Side-chain replacements in a minibinder against an actinomycete GNAT family protein

This site combines a helical surface rich in alanine, valine and leucine with a strand edge, a hydrophobic tail and scattered charged groups. A binder must cover the nonpolar surface without leaving polar atoms buried and unpaired. The target is a GNAT family protein from Actinomycetes, possibly a single domain, and the binder has 90 residues. All structures here are computed, so every effect on binding is a prediction, not a measurement.

Target sequence: MTSARGGGLATRAVRTVADHAFREGLFRLELGHRVNNPASCGVATRAGFLPEGIERQKLAYGADRFDVELHARLATDPVPDGDLLLPIR

Starting binder: QPKIIARIINKDGKEKIYHFFPSPSKNDEDFIQELLKESKGDSKYLILFFKAILILFKELLKILPSDKNIKKIELDFDIDGVDITLTLTQ

Predicted starting complex, target first:
């Protein structure tokens, strides 16, 4: 199950994206997800993104609006423990 | 059905939006087999989805340094309960 807490493909993919972005010289990455989404929150946390607050009613789905939890990871932040995905060929 | 959307936002506020769909290739089989050995219960479809994210991200990294008018790139992906927007800013 890819949504297993901390061990899934999503976490490894986000870690790999972050690693590549920092190697290319980016400094700050942002990750947003709807509040009350523990799967997405877990991915952010395990990929080393720190919470920075709630963006009120930022996301719209049709007539509904949802709060978004913002996370960020900086090039100077500690590298999280865990595997990356295999090199892309 | 899972989706990947890349939104390239220029400094003038104009946007270009790209939709991406997982597509298997010959090189994908080796990648899939290695991850299946390490992942319990993951499907081939999910593996291809996340490979597509990685490929898209690598292509976007080629664009960022070469186009100084780009303000940011947003990657939206939504699969299996994970619904994330990842933002790359120069």
């Amino acid at each position: 199950m890819t949504s297993a807490r901390g061990g899934g493909l999503a976490t490894r993919a986000v870690r790999t994206v972050a690693d590549h972005a920092f190697r290319e010289g980016l400094f700050r990455l942002e990750l947003g997800h709807r509040v009350n989404n523990p799967a997405s929150c877990g991915v952010a946390t395990r990929a080393g993104f720190l919470p920075e607050g709630i963006e009120r009613q930022k996301l719209a789905y049709g007539a509904d609006r949802f709060d978004v939890e913002l996370h960020a990871r900086l090039a100077t932040d500690p590298v999280p423990d865990g595997d990356l995905l295999l090199p892309i060929r | 059905q899972p989706k990947i959307i890349a939104r390239i936002i220029n400094k003038d506020g104009k946007e270009k939006i790209y939709h991406f769909f997982p597509s298997p290739s010959k090189n994908d089989e080796d990648f899939i087999q290695e991850l299946l050995k390490e992942s319990k219960g993951d499907s081939k479809y999910l593996i291809l989805f996340f490979k597509a994210i990685l490929i898209l991200f690598k292509e976007l990294l080629k664009i960022l340094p070469s186009d100084k008018n780009i303000k940011k790139i947003e990657l939206d992906f939504d699969i299996d309960g994970v619904d994330i927007t990842l933002t790359l800013t120069q």

The binder lays its second helix along the target helix spanning Leu9 to Glu24, and pairs its fourth strand with the target's Glu30 and Gly32. Each round modifies the working design, the best found so far. Replaced residues always belong to the binder, and their contact partners to the target.

Round 1 tests N27G+E38K+L48R+I84V. Glu38 forms a salt bridge with target Arg12, Ile84 rests on Leu31, Ser40 and Val43, and the other two have no stable partner. The modelled interface is essentially unchanged, and the starting binder remains the working design. Lys38 loses the bridge and the shorter Val84 loses Val43. New packing against target Leu9 and Leu85 may compensate.

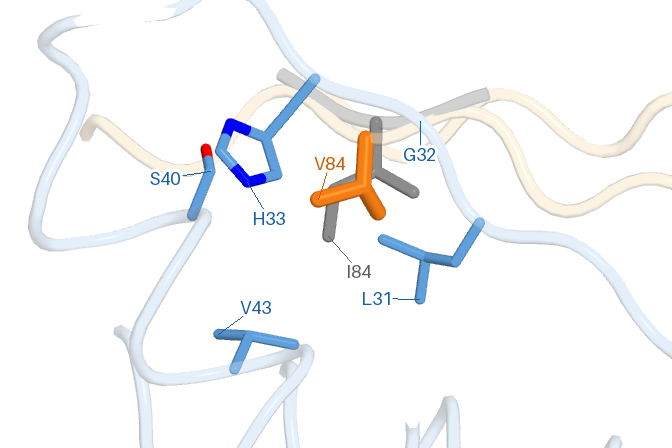
I84V beside target Leu31, Ser40 and Val43, with the old side chain gray, the new one orange and target residues blue. The close-ups each come from a single predicted structure, whose polar contacts are dashed; the text goes by what most predictions agree on, which may be fewer bonds.

Round 2 combines E38K+D42V+K58M+K72R. Glu38 pairs with target Arg12 and Asp42 lies against Leu9, while neither lysine has a lasting contact. The modelled interface improves, and all four replacements enter the working design. Val42 keeps Leu9, Met58 reaches His20, and binder Ser39 hydrogen-bonds to Arg12 as the salt bridge disappears. Lys38 and Arg72 have no partner. Exchanging a carboxylate for a nonpolar group beside leucine plausibly helps, as may the methionine packing, but neither is tested alone.

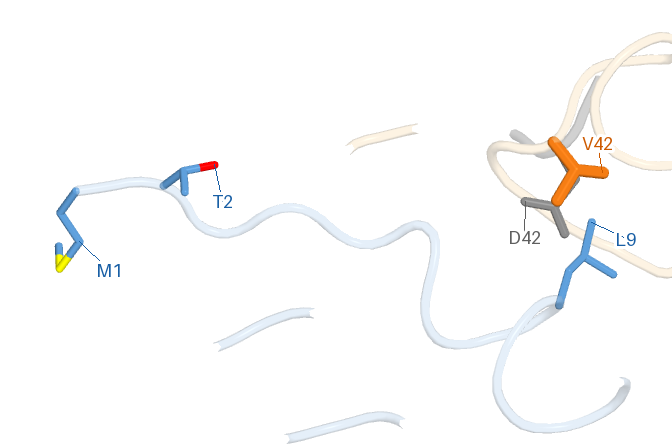
D42V with target Met1, Thr2 and Leu9.

In round 3, L64Q+D83L alters Leu64, which touches target Leu26, and Asp83, which hydrogen-bonds to Tyr61 and, through its backbone, to Ser40. This variant is far less likely to bind, by the model. The binder shifts, Gln64 leaves Leu26, and Leu83 keeps only the backbone bond. A polar group at a nonpolar contact and the loss of a side-chain hydrogen bond could both contribute.

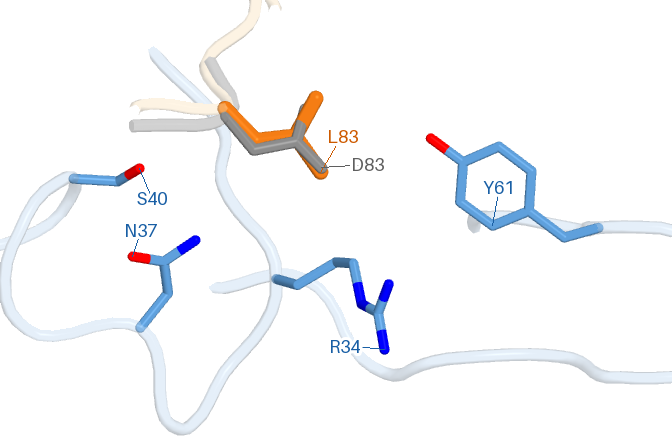
D83L with target Arg34, Asn37, Ser40 and Tyr61.

Round 4 applies F31S+G81K. Phe31, in the binder's first helix, lies on Leu86 of the target's tail, and the Gly81 backbone bonds to Asn37. The modelled interface deteriorates. Lys81 preserves that bond, but Ser31 has no steady contact, and binder Ile84 loses Val43. Removing the ring probably uncovers part of the tail, although lysine may also strain a loop that suits glycine.

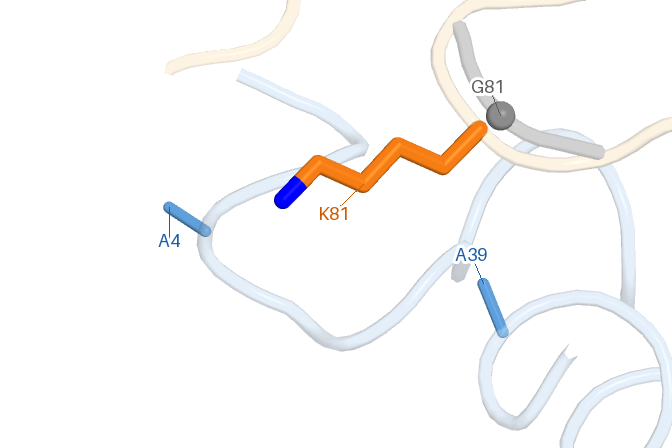
G81K near target Ala4 and Ala39.

K3E+L46M+L54N+F57P follows in round 5. Leu54 spans target Ala13, Thr16, Leu85 and Leu86, and Phe57 covers Val17 and Ala21. Leu46 grazes Leu9, and Lys3 has no partner. By the model, binding becomes less likely. The binder repositions, with Asn54 only brushing Arg12 and the other new residues making no stable contact. Two hydrophobic anchors are gone, and proline, lacking a backbone amide hydrogen, probably disturbs the helix.

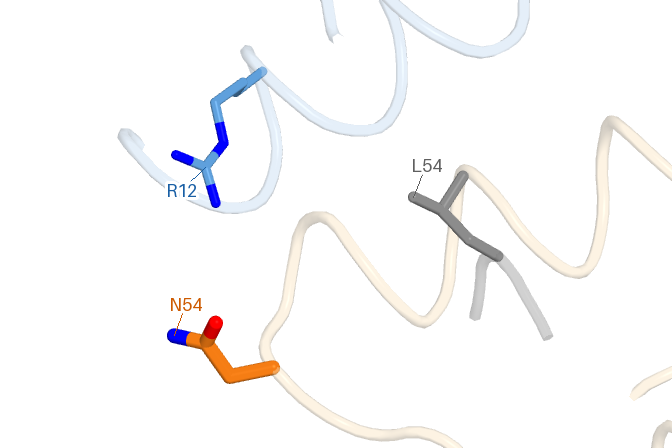
L54N near target Arg12, with the old binder superimposed on the new pose.

Round 6 introduces L35I+I47V+L61E+T87W. Leu35 touches target Leu85, Ile47 skims Leu9, Leu61 meets His20, Ala21 and Leu26, and the Thr87 backbone pairs with Glu30. The modelled interface deteriorates sharply. In a shifted pose, Ile35 and Val47 lose contact, while Trp87 keeps the backbone bond and packs on target Glu30, Leu31, Gly32 and Lys58. Glu61 retains His20 but sits near Glu24, so repulsion between carboxylates is one plausible cost.

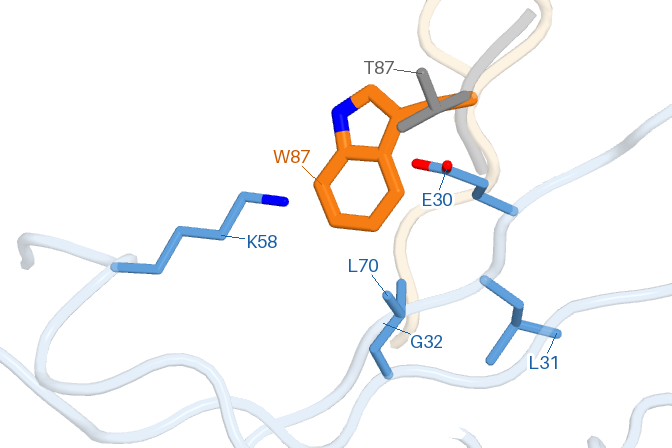
T87W with target Glu30, Leu31, Gly32, Lys58 and Leu70.

Round 7 makes the replacements V42E+I47M+L61M+F77N. Val42 rests on target Leu9, which Ile47 grazes; Leu61 contacts His20, Ala21 and Leu26; and Phe77 brushes Val14. The result is much less likely to bind, by the model. The binder moves, Met47 packs on Leu9, and Met61 trades its position's former partners for Glu24. Glu42 and Asn77 have no partner. Charge may suit the Leu9 patch poorly, and asparagine may weaken the binder's own core.

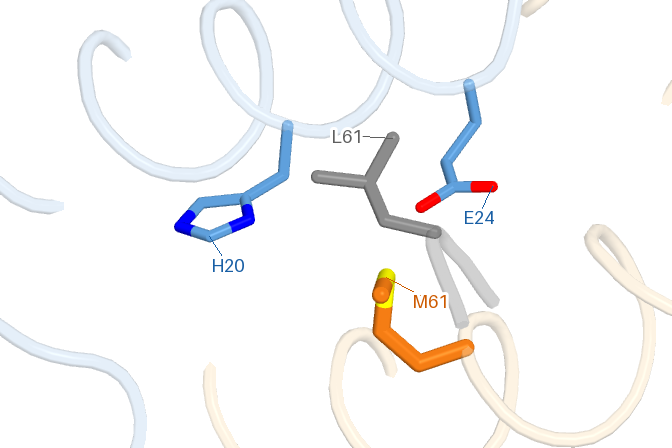
L61M with target His20 and Glu24, the old binder overlaid on the new pose.

In round 8, I47H+F50M+L54F+L61V reshapes the second helix. Ile47 skims target Leu9, and Phe50 covers Leu9, Ala10 and Ala13. Leu54 touches Ala13, Thr16, Leu85 and Leu86, and Leu61 touches His20, Ala21 and Leu26. The modelled interface deteriorates. His47 has no partner, Met50 keeps only Leu9, Phe54 only Leu85, and Val61 only Ala21. These three side chains remain nonpolar, which suggests that shape matters as well as hydrophobicity.

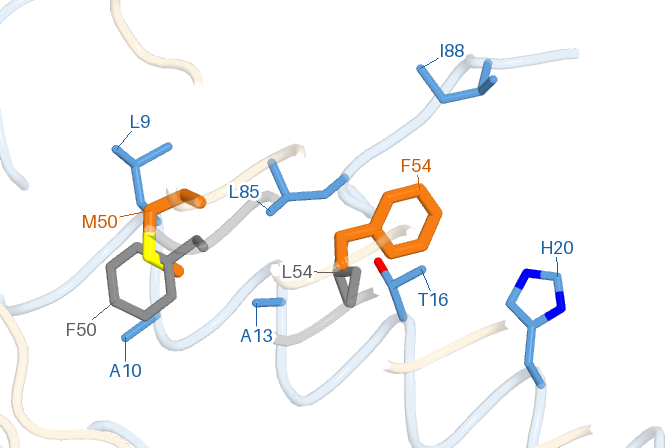
L54F+F50M with target Leu9, Ala10, Ala13, Thr16 and Leu85.

Round 9 tests K38Q+L61T. Lys38 has no stable partner, and Leu61 lies against target His20, Ala21 and Leu26. The modelled interface improves greatly, and both replacements join the working design. Gln38 hydrogen-bonds to Arg12 in place of binder Ser39, while Thr61 both packs on and hydrogen-bonds to His20. Binder Phe57 gains His20 and Leu29, and Phe31 gains Pro87. A neutral amide can accept a bond from arginine where lysine would be repelled, and a hydroxyl suits the imidazole. Either replacement, or both, may explain the gain.

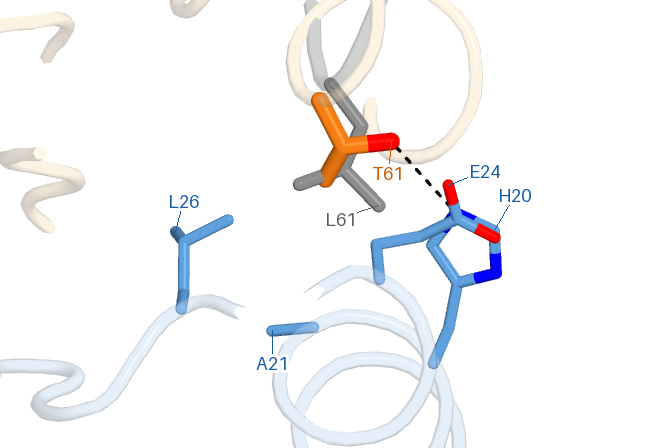
L61T with target His20, Ala21, Glu24 and Leu26.

Round 10 combines F31Y+Q38K+V82T+L88F. Phe31 now covers target Leu86, Pro87 and Ile88, Gln38 bonds to Arg12, Val82 touches Val43, and Leu88 touches Leu26. Binding is far less likely, by the model. Tyr31 keeps only Leu86, Lys38 loses Arg12, and Thr82 merely grazes its surroundings. Phe88 adds Val17 and Leu29, but binder Phe57 and Leu86 both lose Leu29. Added polarity at nonpolar contacts, the lost bond and crowding are all possible causes.

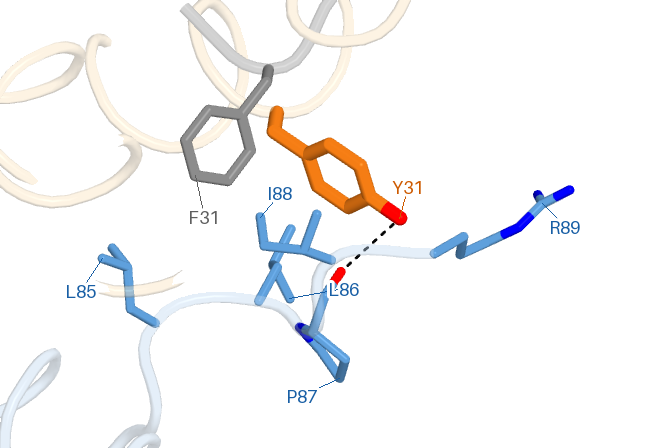
F31Y beside the target's tail, Leu85 to Arg89.

D30G+F31L+E34L+I84V makes up round 11. Asp30 brushes target Ile88, Phe31 covers Leu86 through Ile88, Glu34 has no partner, and Ile84 meets Leu31, Ser40 and Val43. The modelled interface deteriorates severely. Leu31 of the binder holds only Leu86, Val84 loses Val43, and Gly30 and Leu34 make no stable contact. Smaller side chains appear to thin the packing in separate regions, and glycine may loosen the first helix.

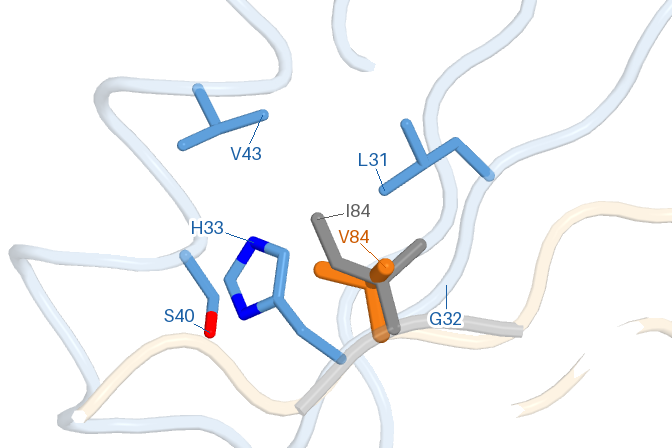
I84V with target Leu31, Gly32, His33, Ser40 and Val43.

Round 12 pairs K51L+I84V. Lys51 has no steady contact, and Ile84 rests on target Leu31, Ser40 and Val43. The model makes this design much less likely to bind. Leu51 finds no partner, Val84 again loses Val43, and binder Phe57 loses His20, Ala21 and Leu29. Because valine is tolerated in round 1, its cost may depend on the surrounding sequence, or K51L may act indirectly.

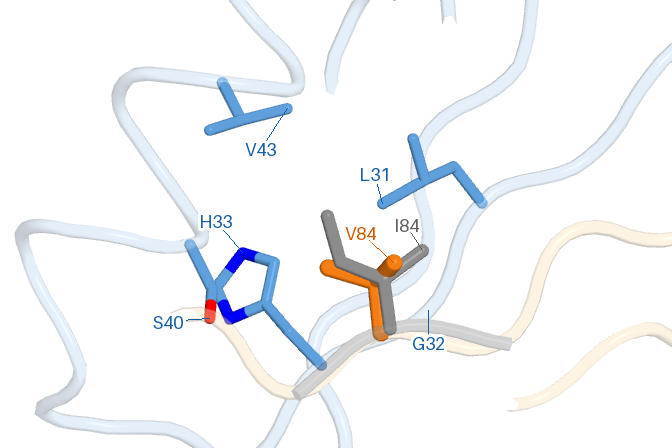
I84V against target Leu31, Ser40 and Val43.

Round 13 applies F31H+I63L. Phe31 lies on target Leu86, Pro87 and Ile88, whereas Ile63 has no partner. A large deterioration of the modelled interface follows. His31 hydrogen-bonds to the Leu86 backbone and packs on Ile88, and Leu63 makes no contact. Binder Phe50 and Leu54 both lose Ala13. The smaller, more polar ring seems a poor substitute on this hydrophobic tail, even with a new bond.

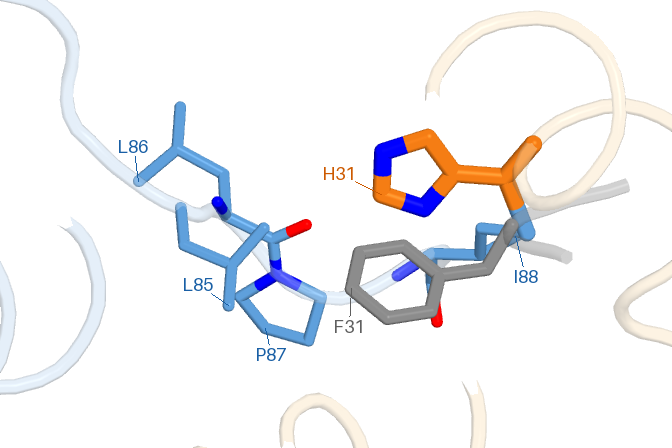
F31H with target Leu85, Leu86, Pro87 and Ile88.

In round 14, F31H+Q38K alters the ring on target Leu86 through Ile88 and the amide bonded to Arg12. The variant is far less likely to bind, by the model. His31 only grazes Pro87, Lys38 has no partner, and binder Phe57 loses His20, Ala21 and Leu29. Binder Ser39 recovers its bond to Arg12, apparently without making up the loss. Histidine is common to this round and the previous one, which implicates it without isolating it.

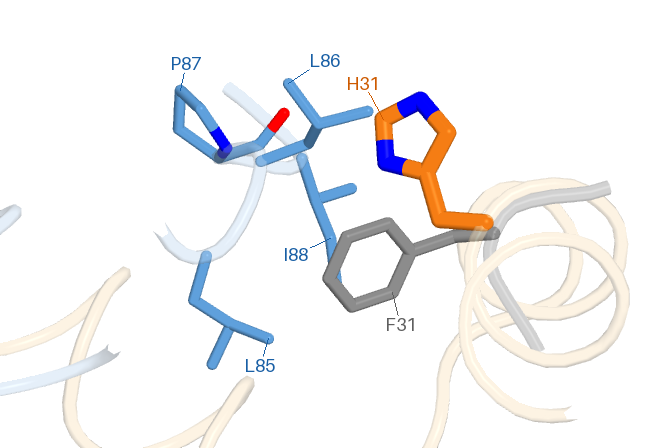
F31H beside target Leu85 through Ile88.

Round 15 introduces D30L+F31M+F50I+L86R. Asp30 skims target Ile88, Phe31 covers Leu86 through Ile88, and Phe50 covers Leu9, Ala10 and Ala13. The binder's Leu86 sits on Leu29 and Leu31. The modelled interface deteriorates drastically, and no reliable placement emerges from which to read new contacts. Losing two aromatic rings while directing arginine at leucines is a plausible explanation.

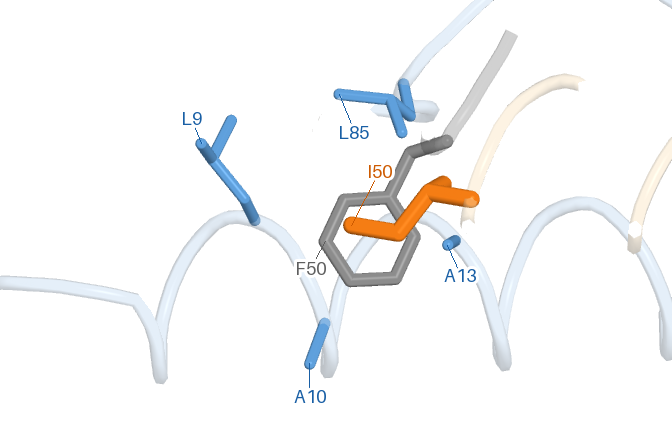
F50I with target Leu9, Ala10, Ala13 and Leu85.

Round 16 tests D30S+L54G+F77I+V82T. Asp30 and Phe77 lightly touch target Ile88 and Val14, respectively. Leu54 joins Ala13 and Thr16 to Leu85, and Val82 rests on Val43. By the model, binding is much less likely. The binder shifts, Thr82 makes only glancing contacts, the other new residues make none, and Gln38 loses Arg12. Glycine probably leaves a gap between the target's helix and tail while destabilizing the binder helix.

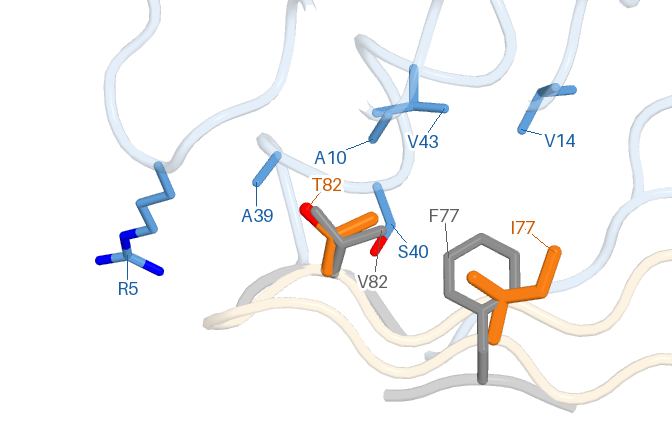
V82T+F77I with target Ala10, Val14, Ala39, Ser40 and Val43.

F31K+L35Y+F50W+L54Y is examined in round 17. Phe31 and Leu35 hold the target's tail, Phe50 covers Leu9, Ala10 and Ala13, and Leu54 contacts Ala13, Thr16 and Leu85. The modelled interface deteriorates markedly. In an altered pose, Lys31 and Tyr35 bond to the backbones of Arg89 and Pro87, respectively, and both touch Ile88. Trp50 meets Leu9 and Leu85, and Tyr54 meets Pro87. The larger rings may fit poorly over the small alanines, favoring the tail at the expense of the helix.

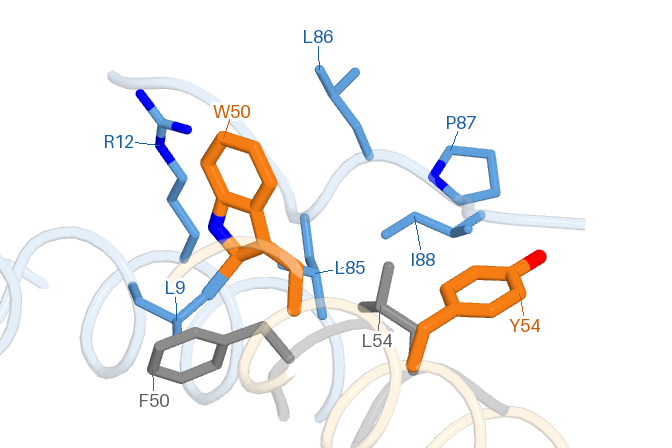
F50W+L54Y with target Leu9, Arg12 and Leu85 through Ile88, the old binder superimposed on the new pose.

Round 18 applies D28E+D30H+F31Q+K40Q. Phe31 covers target Leu86 through Ile88, Asp30 grazes Ile88, Lys40 grazes Arg5, and Asp28 has no partner. This design is far less likely to bind, by the model. None of the new residues makes a stable contact. As the binder moves, its Leu35, Gln38 and Val42 lose Leu85, Arg12 and Leu9, respectively. Loss of the phenyl ring may release this whole side of the interface.

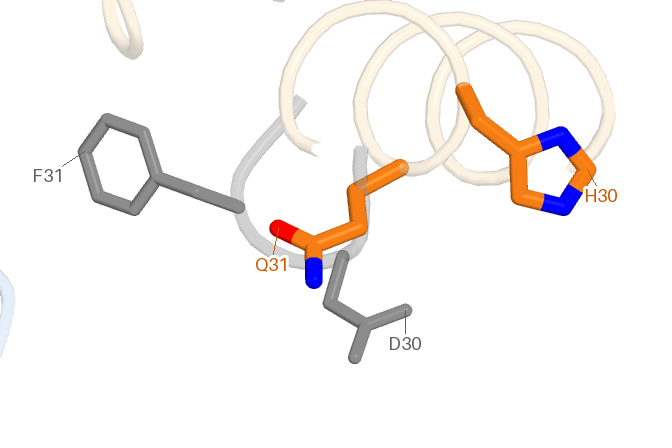
F31Q+D30H, with the old binder overlaid on the new pose and no target residue near enough to draw.

Round 19 combines D83E+L88F. The Asp83 backbone bonds to target Ser40, and Leu88 touches Leu26. The modelled interface deteriorates steeply. Glu83 keeps its backbone bond and adds a salt bridge to Arg34, while Phe88 extends to Val17, Ala21 and Leu29. As in round 10, binder Phe57 and Leu86 lose Leu29. The new ring may displace its neighbors, although these contacts do not fully explain so large a decline.

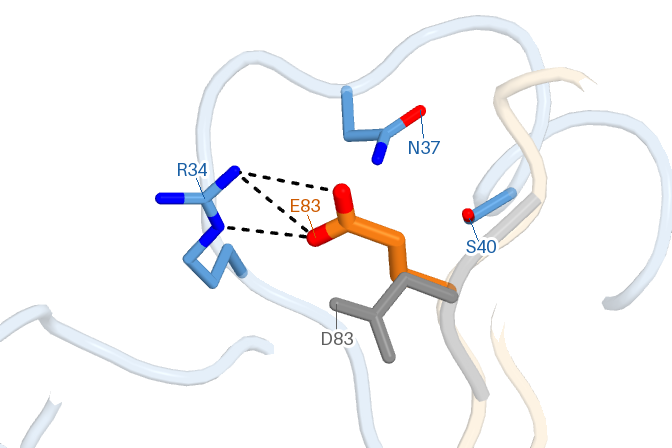
D83E with target Arg34, Asn37 and Ser40.

The best design overall comes from round 9 and carries E38Q+D42V+K58M+L61T+K72R relative to the start. It is far more likely to bind than the starting binder, by the model, and its interface is predicted with confidence.

Final binder: QPKIIARIINKDGKEKIYHFFPSPSKNDEDFIQELLKQSKGVSKYLILFFKAILILFMELTKILPSDKNIKRIELDFDIDGVDITLTLTQ

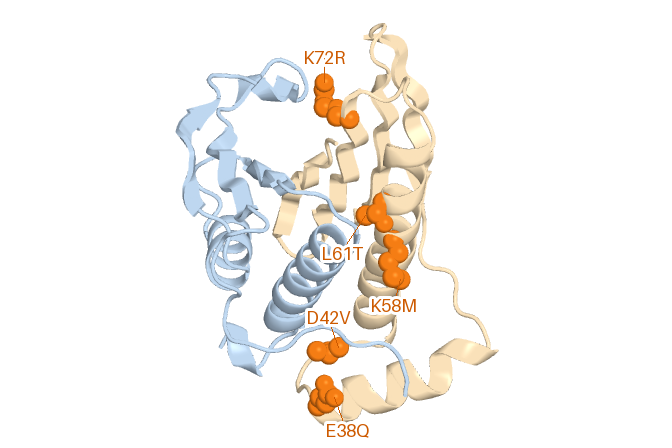
The whole final complex, with the target pale blue, the binder pale orange and side chains that differ from the start as orange spheres.

The predictions favor a fitted hydrophobic center. On the target helix, binder Val42 and Leu46 cover Leu9, Phe50 covers Leu9, Ala10 and Ala13, Leu54 links Ala13 and Thr16 to Leu85, and Phe57 spans Val17, His20, Ala21 and strand residue Leu29. Binder Phe31 and Leu35 hold the tail, and every variant lacking Phe31 fares worse. Along the binder's fourth strand, the backbone at positions 83, 85 and 87 bonds to target Ser40, Gly32 and Glu30, while aliphatic Val82, Ile84, Leu86 and Leu88 cover target Val43, Leu31, Leu29 and Leu26. At the edges, the model favors neutral hydrogen-bonding groups: binder Gln38 for Arg12, and Thr61 for His20, with Met58 packing alongside.

The predictions disfavor charge on the hydrophobic patches, a carboxylate near target Glu24, proline or glycine at the second helix's anchors, and larger rings at binder positions 50, 54 and 88. Since replacements are always tested in groups, these preferences remain inferences. Extra contacts bring no predicted benefit in the variants that also disturb the existing packing.